The target is a DUF5071 domain-containing protein from Hyphomicrobiales, and the sequence used here may be a single domain of it. The binder is a helical minibinder of 64 residues.

Target sequence: MIDVKGLIPRDKHDLDAVTTIQEAGYPAIAPILDELMEWTADGNWPVAHPLARFLSTLGRPIIEPVLRVLRGDDPTFKYFCLVTIVSALPVDVLKALESDLRRLAVNPSRWDKAEGVHEEAEAALLRLRS

Starting binder: SIISEGELQERLEPLAAALRQIPKSNARALVERFLEANKDILSEDQIDEVLEVYGEYLKWVRSQ

Co-folded model of the target and the binder:
Amino acid sequence: MIDVKGLIPRDKHDLDAVTTIQEAGYPAIAPILDELMEWTADGNWPVAHPLARFLSTLGRPIIEPVLRVLRGDDPTFKYFCLVTIVSALPVDVLKALESDLRRLAVNPSRWDKAEGVHEEAEAALLRLRS
Amino acid sequence: SIISEGELQERLEPLAAALRQIPKSNARALVERFLEANKDILSEDQIDEVLEVYGEYLKWVRSQ
Repeated sequence: MIDVKGLIPRDKHDLDAVTTIQEAGYPAIAPILDELMEWTADGNWPVAHPLARFLSTLGRPIIEPVLRVLRGDDPTFKYFCLVTIVSALPVDVLKALESDLRRLAVNPSRWDKAEGVHEEAEAALLRLRS
Repeated sequence: SIISEGELQERLEPLAAALRQIPKSNARALVERFLEANKDILSEDQIDEVLEVYGEYLKWVRSQ
């Protein structure tokens, strides 16, 4: 059995880890999904965008990890999750997030609003209406 | 007692300037320190004005 914990990026520049994660794929990397989500928490990290793109391809398995971010208390993480992962989700997967997207769009916390989380949630909702 | 809008703007100008001169990773902490330092003299609407300054800073960072 391959120990997938060794695939977690060692730092924000560990692009080789991202390549290995992409090659291993789902479901092999399922045990480390939350750790991989955390490496997308800052869009300025070199690993963030390629990892987010990979995570956005997983279909329904990414729903609960995304919901844990959107229901959490880190506005910056919510913003990057919305712009790098949620923005790339197929509509059928995006529908599973609809109620949480509505909450973020209509009732943002003060810090979520400052981060622009409500605007990005509304952008995602527009994709569901079109 | 709650400060006037003019007094708030005088405090916000240096905050906005300082935000553009520090690393982005320190920006939220600076705003939090500003809010804590002024917590007894800011109305809820004025707290929202401070966070608008932070929000505009974030938009500026993202446009670079």

The site on the target is mostly helical, comprising Pro75, Thr76, Tyr79, Phe80, Arg110, Trp111, Ala114, Glu115 and Glu119, with Asn44 in a loop. From binder helix 2, Arg28, Val31, Glu32 and Leu35 gather around target Trp111, joined by Leu51 and Tyr54 from helix 3. Target Arg110 lies against binder Ile47 and Leu51 and forms salt bridges with binder Glu44 and Asp48. Farther along helix 3, Leu58 rests on target Glu115, while Arg62 pairs with that glutamate and leans on target Tyr79.

All structures and effects on binding described here are computed, not measured. Each variant is made from the running best binder and compared with it.

## Variant 1: position 25

Changing serine 25 to glutamate is predicted to strengthen binding. Neither side chain makes a lasting contact with the target from this position in helix 2, so the contacts do not explain the gain. Glu25 is carried forward in the running best.

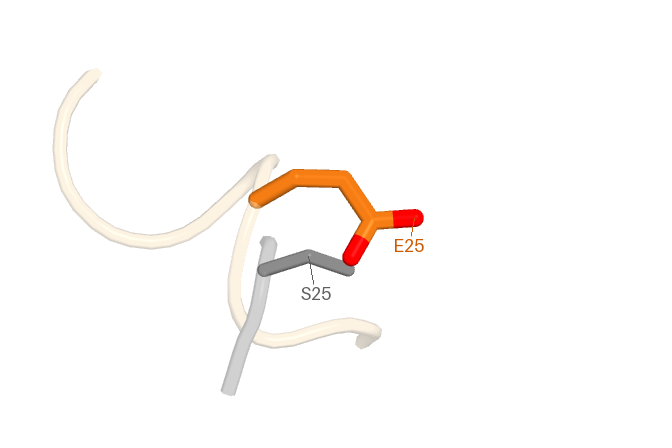
Serine 25 to glutamate, with the old side chain in gray and the new in orange; target residues, blue in the close-ups, are too distant to appear here. Throughout, dashed lines are the polar contacts of just the one model drawn; only those that persist from model to model count as bonds in the text.

## Variant 2: position 35

Leucine 35 to methionine ranks worse and is not kept. In the running best this helix 2 leucine only grazes target Trp111. Methionine settles more fully against the ring, but binder Ile47 loses its contact with target Arg110. That loss, or the cost of ordering a more flexible side chain, may outweigh the closer packing.

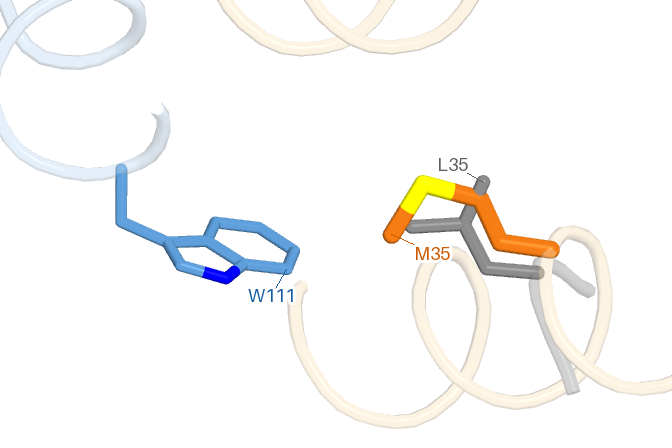
Leucine 35 to methionine, beside target Trp111.

## Variant 3: positions 28 and 47

Arginine 28 to glutamate, together with isoleucine 47 to phenylalanine, is predicted to be strongly deleterious. Binder Arg28 lies on target Trp111 and binder Ile47 on target Arg110, whereas the variant cannot be placed reliably on the target. Either the charge reversal beside the tryptophan or the bulky ring beside the arginine could be responsible.

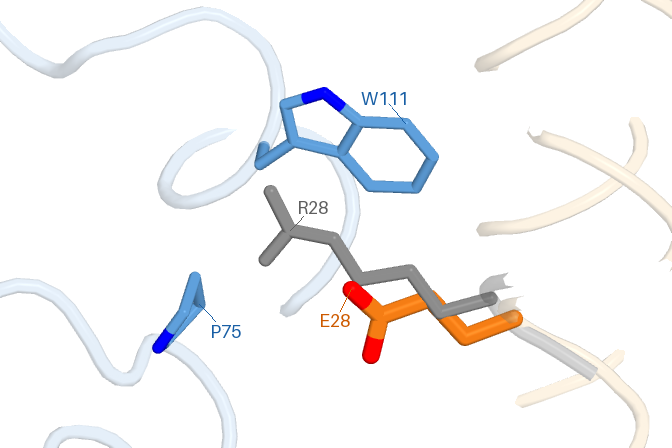
Arginine 28 to glutamate, with target Pro75 and Trp111.

## Variant 4: positions 44 and 58

With glutamate 44 to aspartate and leucine 58 to tryptophan, predicted binding is greatly reduced. No dependable complex emerges, and both helix 3 replacements are suspects. Aspartate may be too short to keep the salt bridge from binder Glu44 to target Arg110, and tryptophan may not fit where binder Leu58 meets target Glu115.

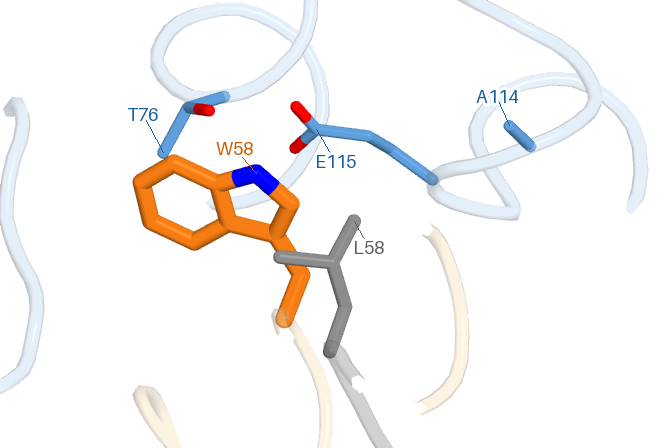
Leucine 58 to tryptophan, with target Thr76, Ala114 and Glu115.

## Variant 5: position 24

Lysine 24 to glutamate is predicted to be beneficial, and Glu24 joins Glu25 in the running best. The lysine, in helix 2, forms a salt bridge with target Asp42; the glutamate instead hydrogen bonds to target Asn44, and binder Tyr54 gains contact with target Ala114. The improvement comes despite like charges approaching each other, binder Glu24 near target Glu115 and binder Glu25 near target Asp42. Giving up the lysine may let the binder seat slightly better.

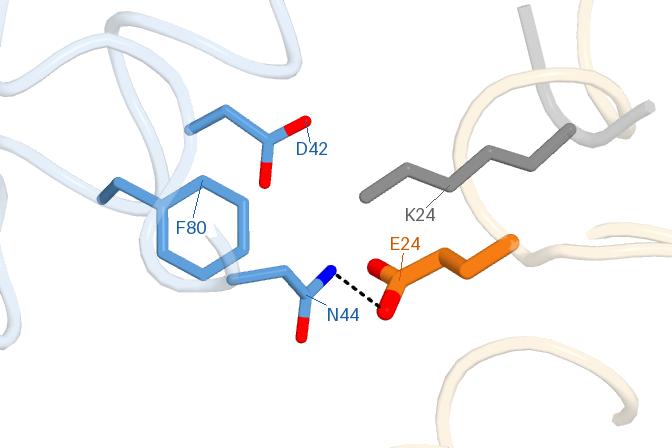
Lysine 24 to glutamate, with target Asp42, Asn44 and Phe80.

## Variant 6: position 62

Arginine 62 to isoleucine ranks far worse. Near the end of helix 3, the arginine lies against target Tyr79 and forms a salt bridge with target Glu115. With isoleucine the binding arrangement becomes uncertain, probably because a short, branched hydrocarbon supplies neither the reach nor the positive charge.

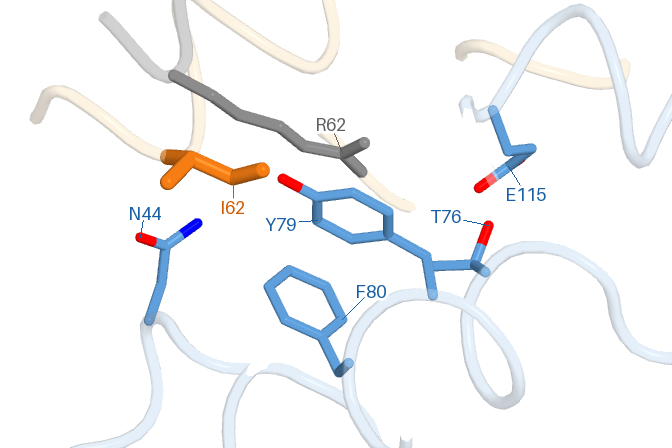
Arginine 62 to isoleucine, with target residues including Tyr79, Phe80 and Glu115.

## Variant 7: position 48

The variant carrying aspartate 48 to proline is predicted to bind much more weakly. The aspartate pairs with target Arg110, and the proline variant finds no convincing position on the target. Proline removes the charge and also lacks the backbone amide hydrogen that a helix relies on, so it may distort helix 3 as well.

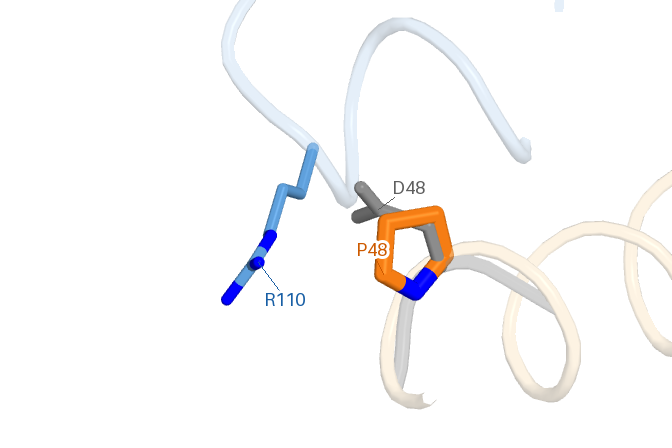
Aspartate 48 to proline near target Arg110, with the variant overlaid on the earlier design's pose.

## Variant 8: position 24

Glutamate 24 to methionine is predicted to be neutral, so the running best keeps Glu24. Methionine only brushes target Asp42 and Asn44, giving up both the hydrogen bond to Asn44 and the like-charge approach to target Glu115. Elsewhere, binder Glu25 is no longer close to target Asp42, binder Tyr54 leaves target Ala114, and binder Lys59 loses a salt bridge with target Glu119. Lost attractions and relieved repulsions may cancel, or these contacts may simply matter little.

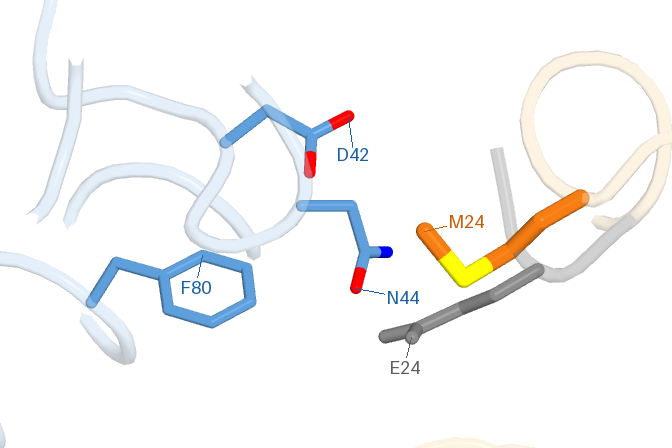
Glutamate 24 to methionine, with target Asp42, Asn44 and Phe80.

## Variant 9: position 54

Tyrosine 54 to histidine is predicted to weaken binding severely. From helix 3, the tyrosine contacts target Trp111 and Ala114 and hydrogen bonds to target Glu115. The histidine variant has no well-defined bound structure. Its smaller, more polar ring presumably cannot cover the same surface while reaching the glutamate.

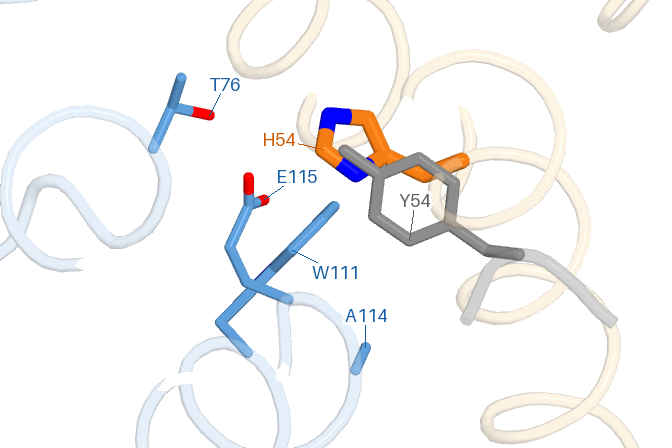
Tyrosine 54 to histidine, with target Thr76, Trp111, Ala114 and Glu115.

## Variant 10: position 58

Leucine 58 to methionine ranks far worse. Both side chains rest on target Glu115, so the local contact does not explain so large an effect. Among the changes elsewhere, binder Leu35 leaves target Trp111, binder Tyr54 shifts its packing from target Ala114 to Glu115, and binder Glu24 takes the place of Glu25 near target Asp42. Leucine's branched shape may help set how the binder sits across the site.

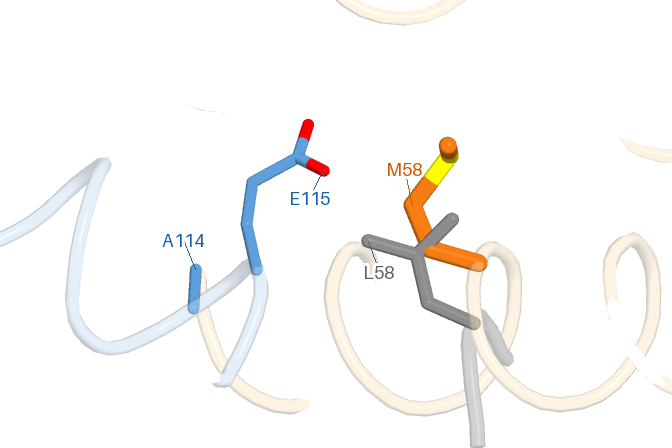
Leucine 58 to methionine, beside target Ala114 and Glu115.

## Variant 11: position 48

On changing aspartate 48 to glutamine, predicted binding is sharply reduced. Glutamine still touches target Arg110 but cannot form the salt bridge, and the pairing of binder Lys59 with target Glu119 also goes. Because glutamine is comfortable in a helix, this result points to the negative charge more directly than the proline does.

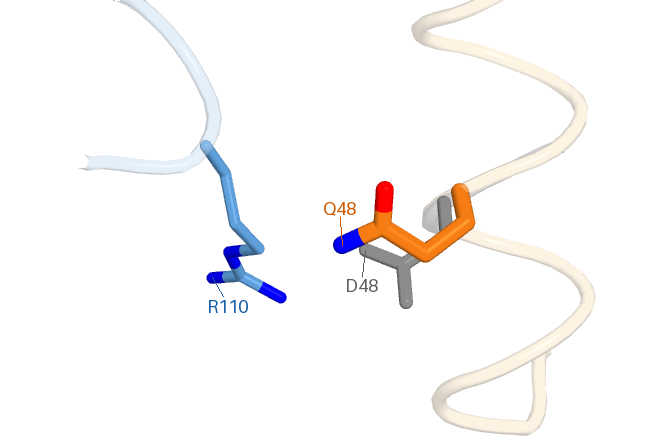
Aspartate 48 to glutamine, beside target Arg110.

## Variant 12: position 28

Arginine 28 to valine is predicted to be highly deleterious. In the running best, the arginine extends across target Pro75 and Trp111. Valine reaches only the tryptophan, while binder Leu35 loses that ring and binder Lys59 loses target Glu119. Arginine's length probably matters, and its positive charge may also suit the electron-rich indole.

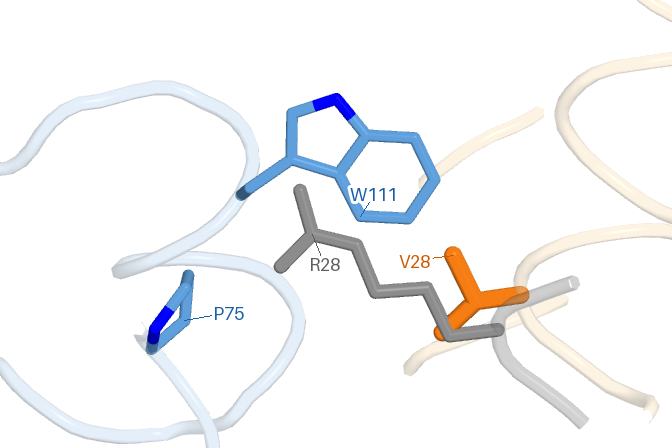
Arginine 28 to valine, with target Pro75 and Trp111.

## Variant 13: positions 51 and 55

Combining leucine 51 to isoleucine with glycine 55 to phenylalanine is predicted to weaken binding greatly. Binder Leu51 spans target Arg110 and Trp111, and binder Gly55 just skims target Ala114; the variant yields no trustworthy complex. A phenyl ring may leave helix 3 no room to approach, or isoleucine's branching may spoil the fit, but the effects cannot be separated.

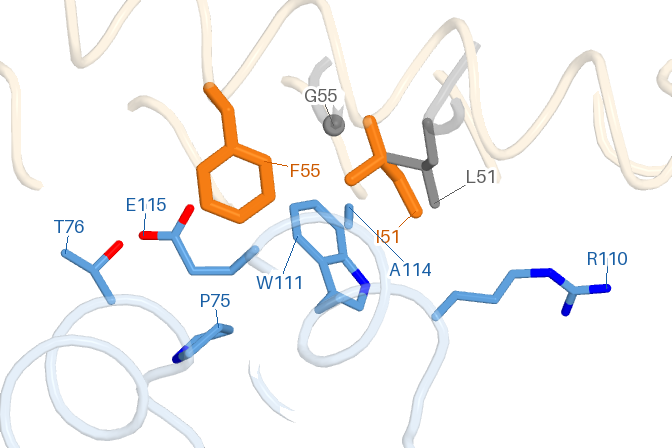
Leucine 51 to isoleucine and glycine 55 to phenylalanine, with target residues including Arg110, Trp111 and Ala114.

## Variant 14: positions 28 and 47

Arginine 28 to tyrosine, paired with isoleucine 47 to tryptophan, ranks far worse. The binder's arginine covers target Pro75 and Trp111, and its isoleucine supports target Arg110. Rigid aromatic rings may fit poorly in either place, though the variant's placement is too uncertain to show what they touch.

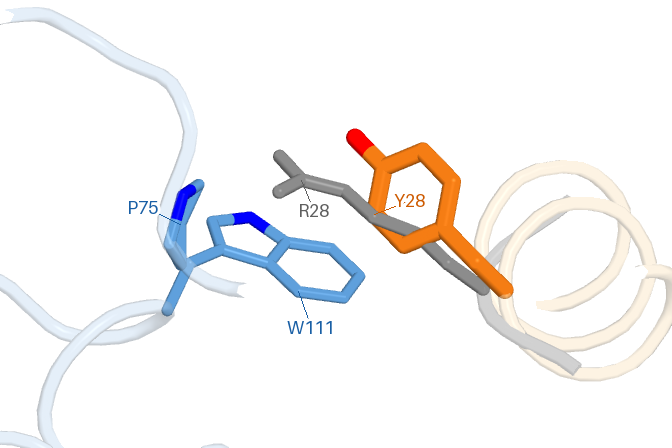
Arginine 28 to tyrosine near target Pro75 and Trp111, with the variant superposed on the earlier design's pose.

## Variant 15: position 54

With tyrosine 54 to isoleucine, the design is predicted to bind more weakly. Isoleucine stays against target Trp111 but loses the contact with target Ala114 and the hydrogen bond to target Glu115, and binder Leu35 comes off the tryptophan. The penalty is milder than with histidine, suggesting that hydrophobic packing preserves part of what tyrosine provides.

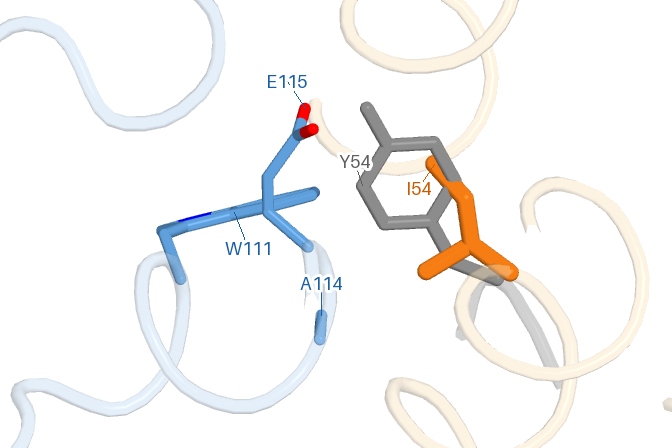
Tyrosine 54 to isoleucine, with target Trp111, Ala114 and Glu115.

## Variant 16: positions 25 and 54

Glutamate 25 to asparagine with tyrosine 54 to histidine is predicted to be strongly deleterious. Asparagine removes a negative charge near target Asp42, but the tyrosine that engages target Trp111, Ala114 and Glu115 is gone, and no clear binding mode remains. Histidine alone is already very costly, so it probably accounts for this result.

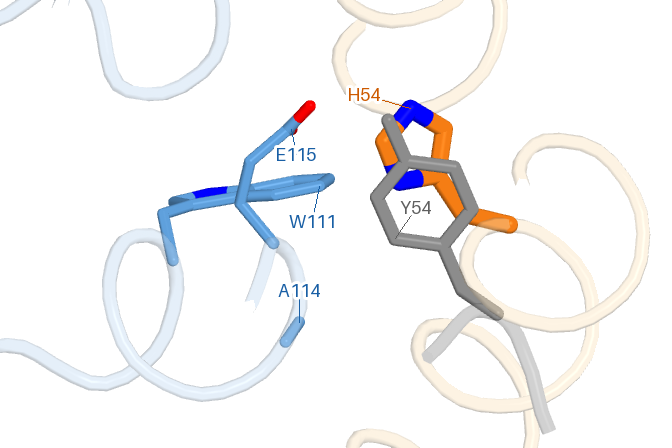
Tyrosine 54 to histidine, with target Trp111, Ala114 and Glu115.

## Variant 17: position 28

Arginine 28 to phenylalanine ranks far worse. Without the arginine across target Pro75 and Trp111, the binder has no reliably predicted position. Aromatic rings often pack well against proline and tryptophan, but this result and the valine together suggest that hydrophobic surface cannot substitute here for a long, flexible cation.

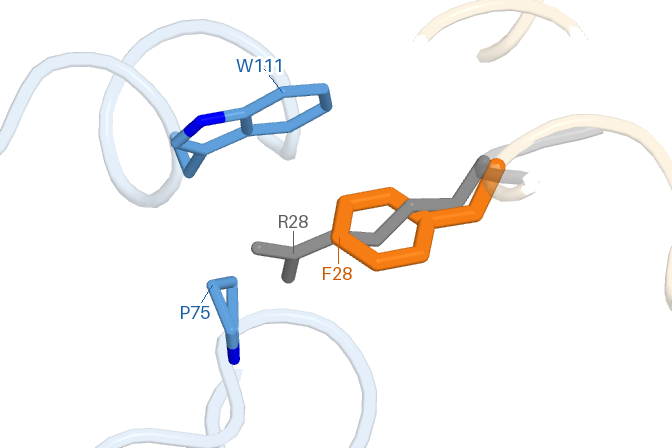
Arginine 28 to phenylalanine near target Pro75 and Trp111, with the variant placed on the earlier design's pose.

## Variant 18: positions 24 and 49

With glutamate 24 to valine and glutamate 49 to glutamine, predicted binding is improved, and both enter the running best. Valine trades the hydrogen bond to target Asn44 for a glancing contact and removes the like charge near target Glu115; binder Glu25 also no longer sits close to target Asp42. Position 49, in helix 3, has no persistent target contact before or after. Less repulsion from the target's acidic residues is plausible, but since uncharged methionine at 24 is neutral, removing that charge alone may not suffice. Neither replacement can be credited separately.

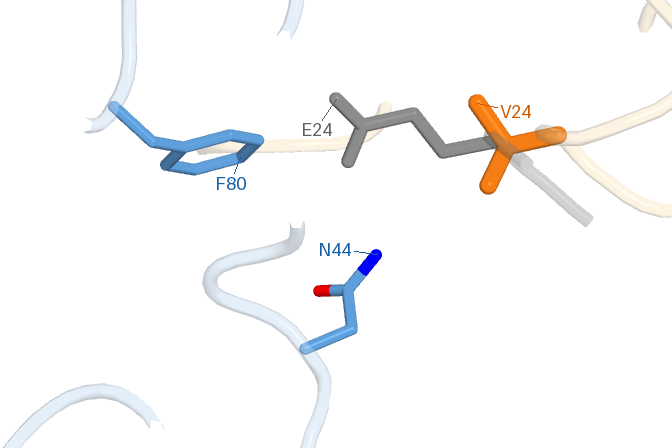
Glutamate 24 to valine, with target Asn44 and Phe80.

## Variant 19: positions 51 and 54

Leucine 51 to glutamate plus tyrosine 54 to phenylalanine is predicted to weaken binding drastically. Both original residues lie against target Trp111, with the leucine also meeting target Arg110, and the variant's bound arrangement is unresolved. Burying a carboxylate in place of leucine is probably costly even near an arginine, though loss of the tyrosine hydroxyl may contribute too.

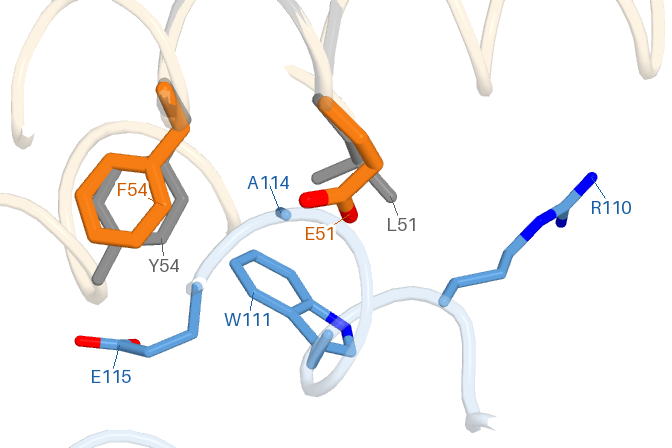
Leucine 51 to glutamate and tyrosine 54 to phenylalanine, overlaid on the earlier design's pose, with target Arg110, Trp111, Ala114 and Glu115.

## The best design and what the target favors

The best design overall is variant 18, which differs from the start by lysine 24 to valine, serine 25 to glutamate and glutamate 49 to glutamine. It ranks far better than the start, and its interface is predicted with confidence.

Final binder: SIISEGELQERLEPLAAALRQIPVENARALVERFLEANKDILSEDQIDQVLEVYGEYLKWVRSQ

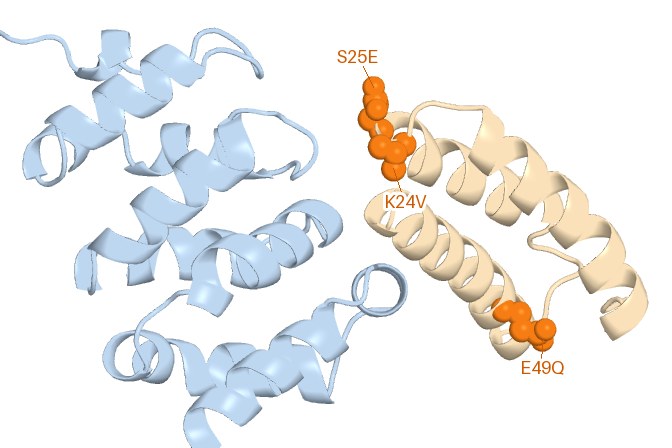
The whole final complex, with the target in pale blue, the binder in pale orange and the side chains that differ from the start as orange spheres.

The predictions favor a binder that closely surrounds target Arg110 and Trp111. Around the tryptophan, that means a long, positive arginine at binder position 28, leucines at 35 and 51 and tyrosine at 54; binder Val31 and Glu32 also make contact but are untested. Target Arg110 is best met by a negative charge at binder position 48, supported by Glu44 and Ile47, which are varied only alongside other replacements. At the far end of binder helix 3, the predictions favor Leu58 against target Glu115, and Arg62 pairing with that glutamate while lying on target Tyr79 and Phe80.

They disfavor removing the charges at binder positions 28, 48 and 62, putting proline at 48, shrinking Tyr54, and even exchanging Leu35 or Leu58 for methionine. Large rings at 47, 55 or 58 and a charge at 51 also look unfavorable, although that evidence comes from paired replacements. The predicted gains lie at the rim of the interface or outside it, with glutamate at 25 and valine at 24 together with glutamine at 49, while the central side chains stay as they are.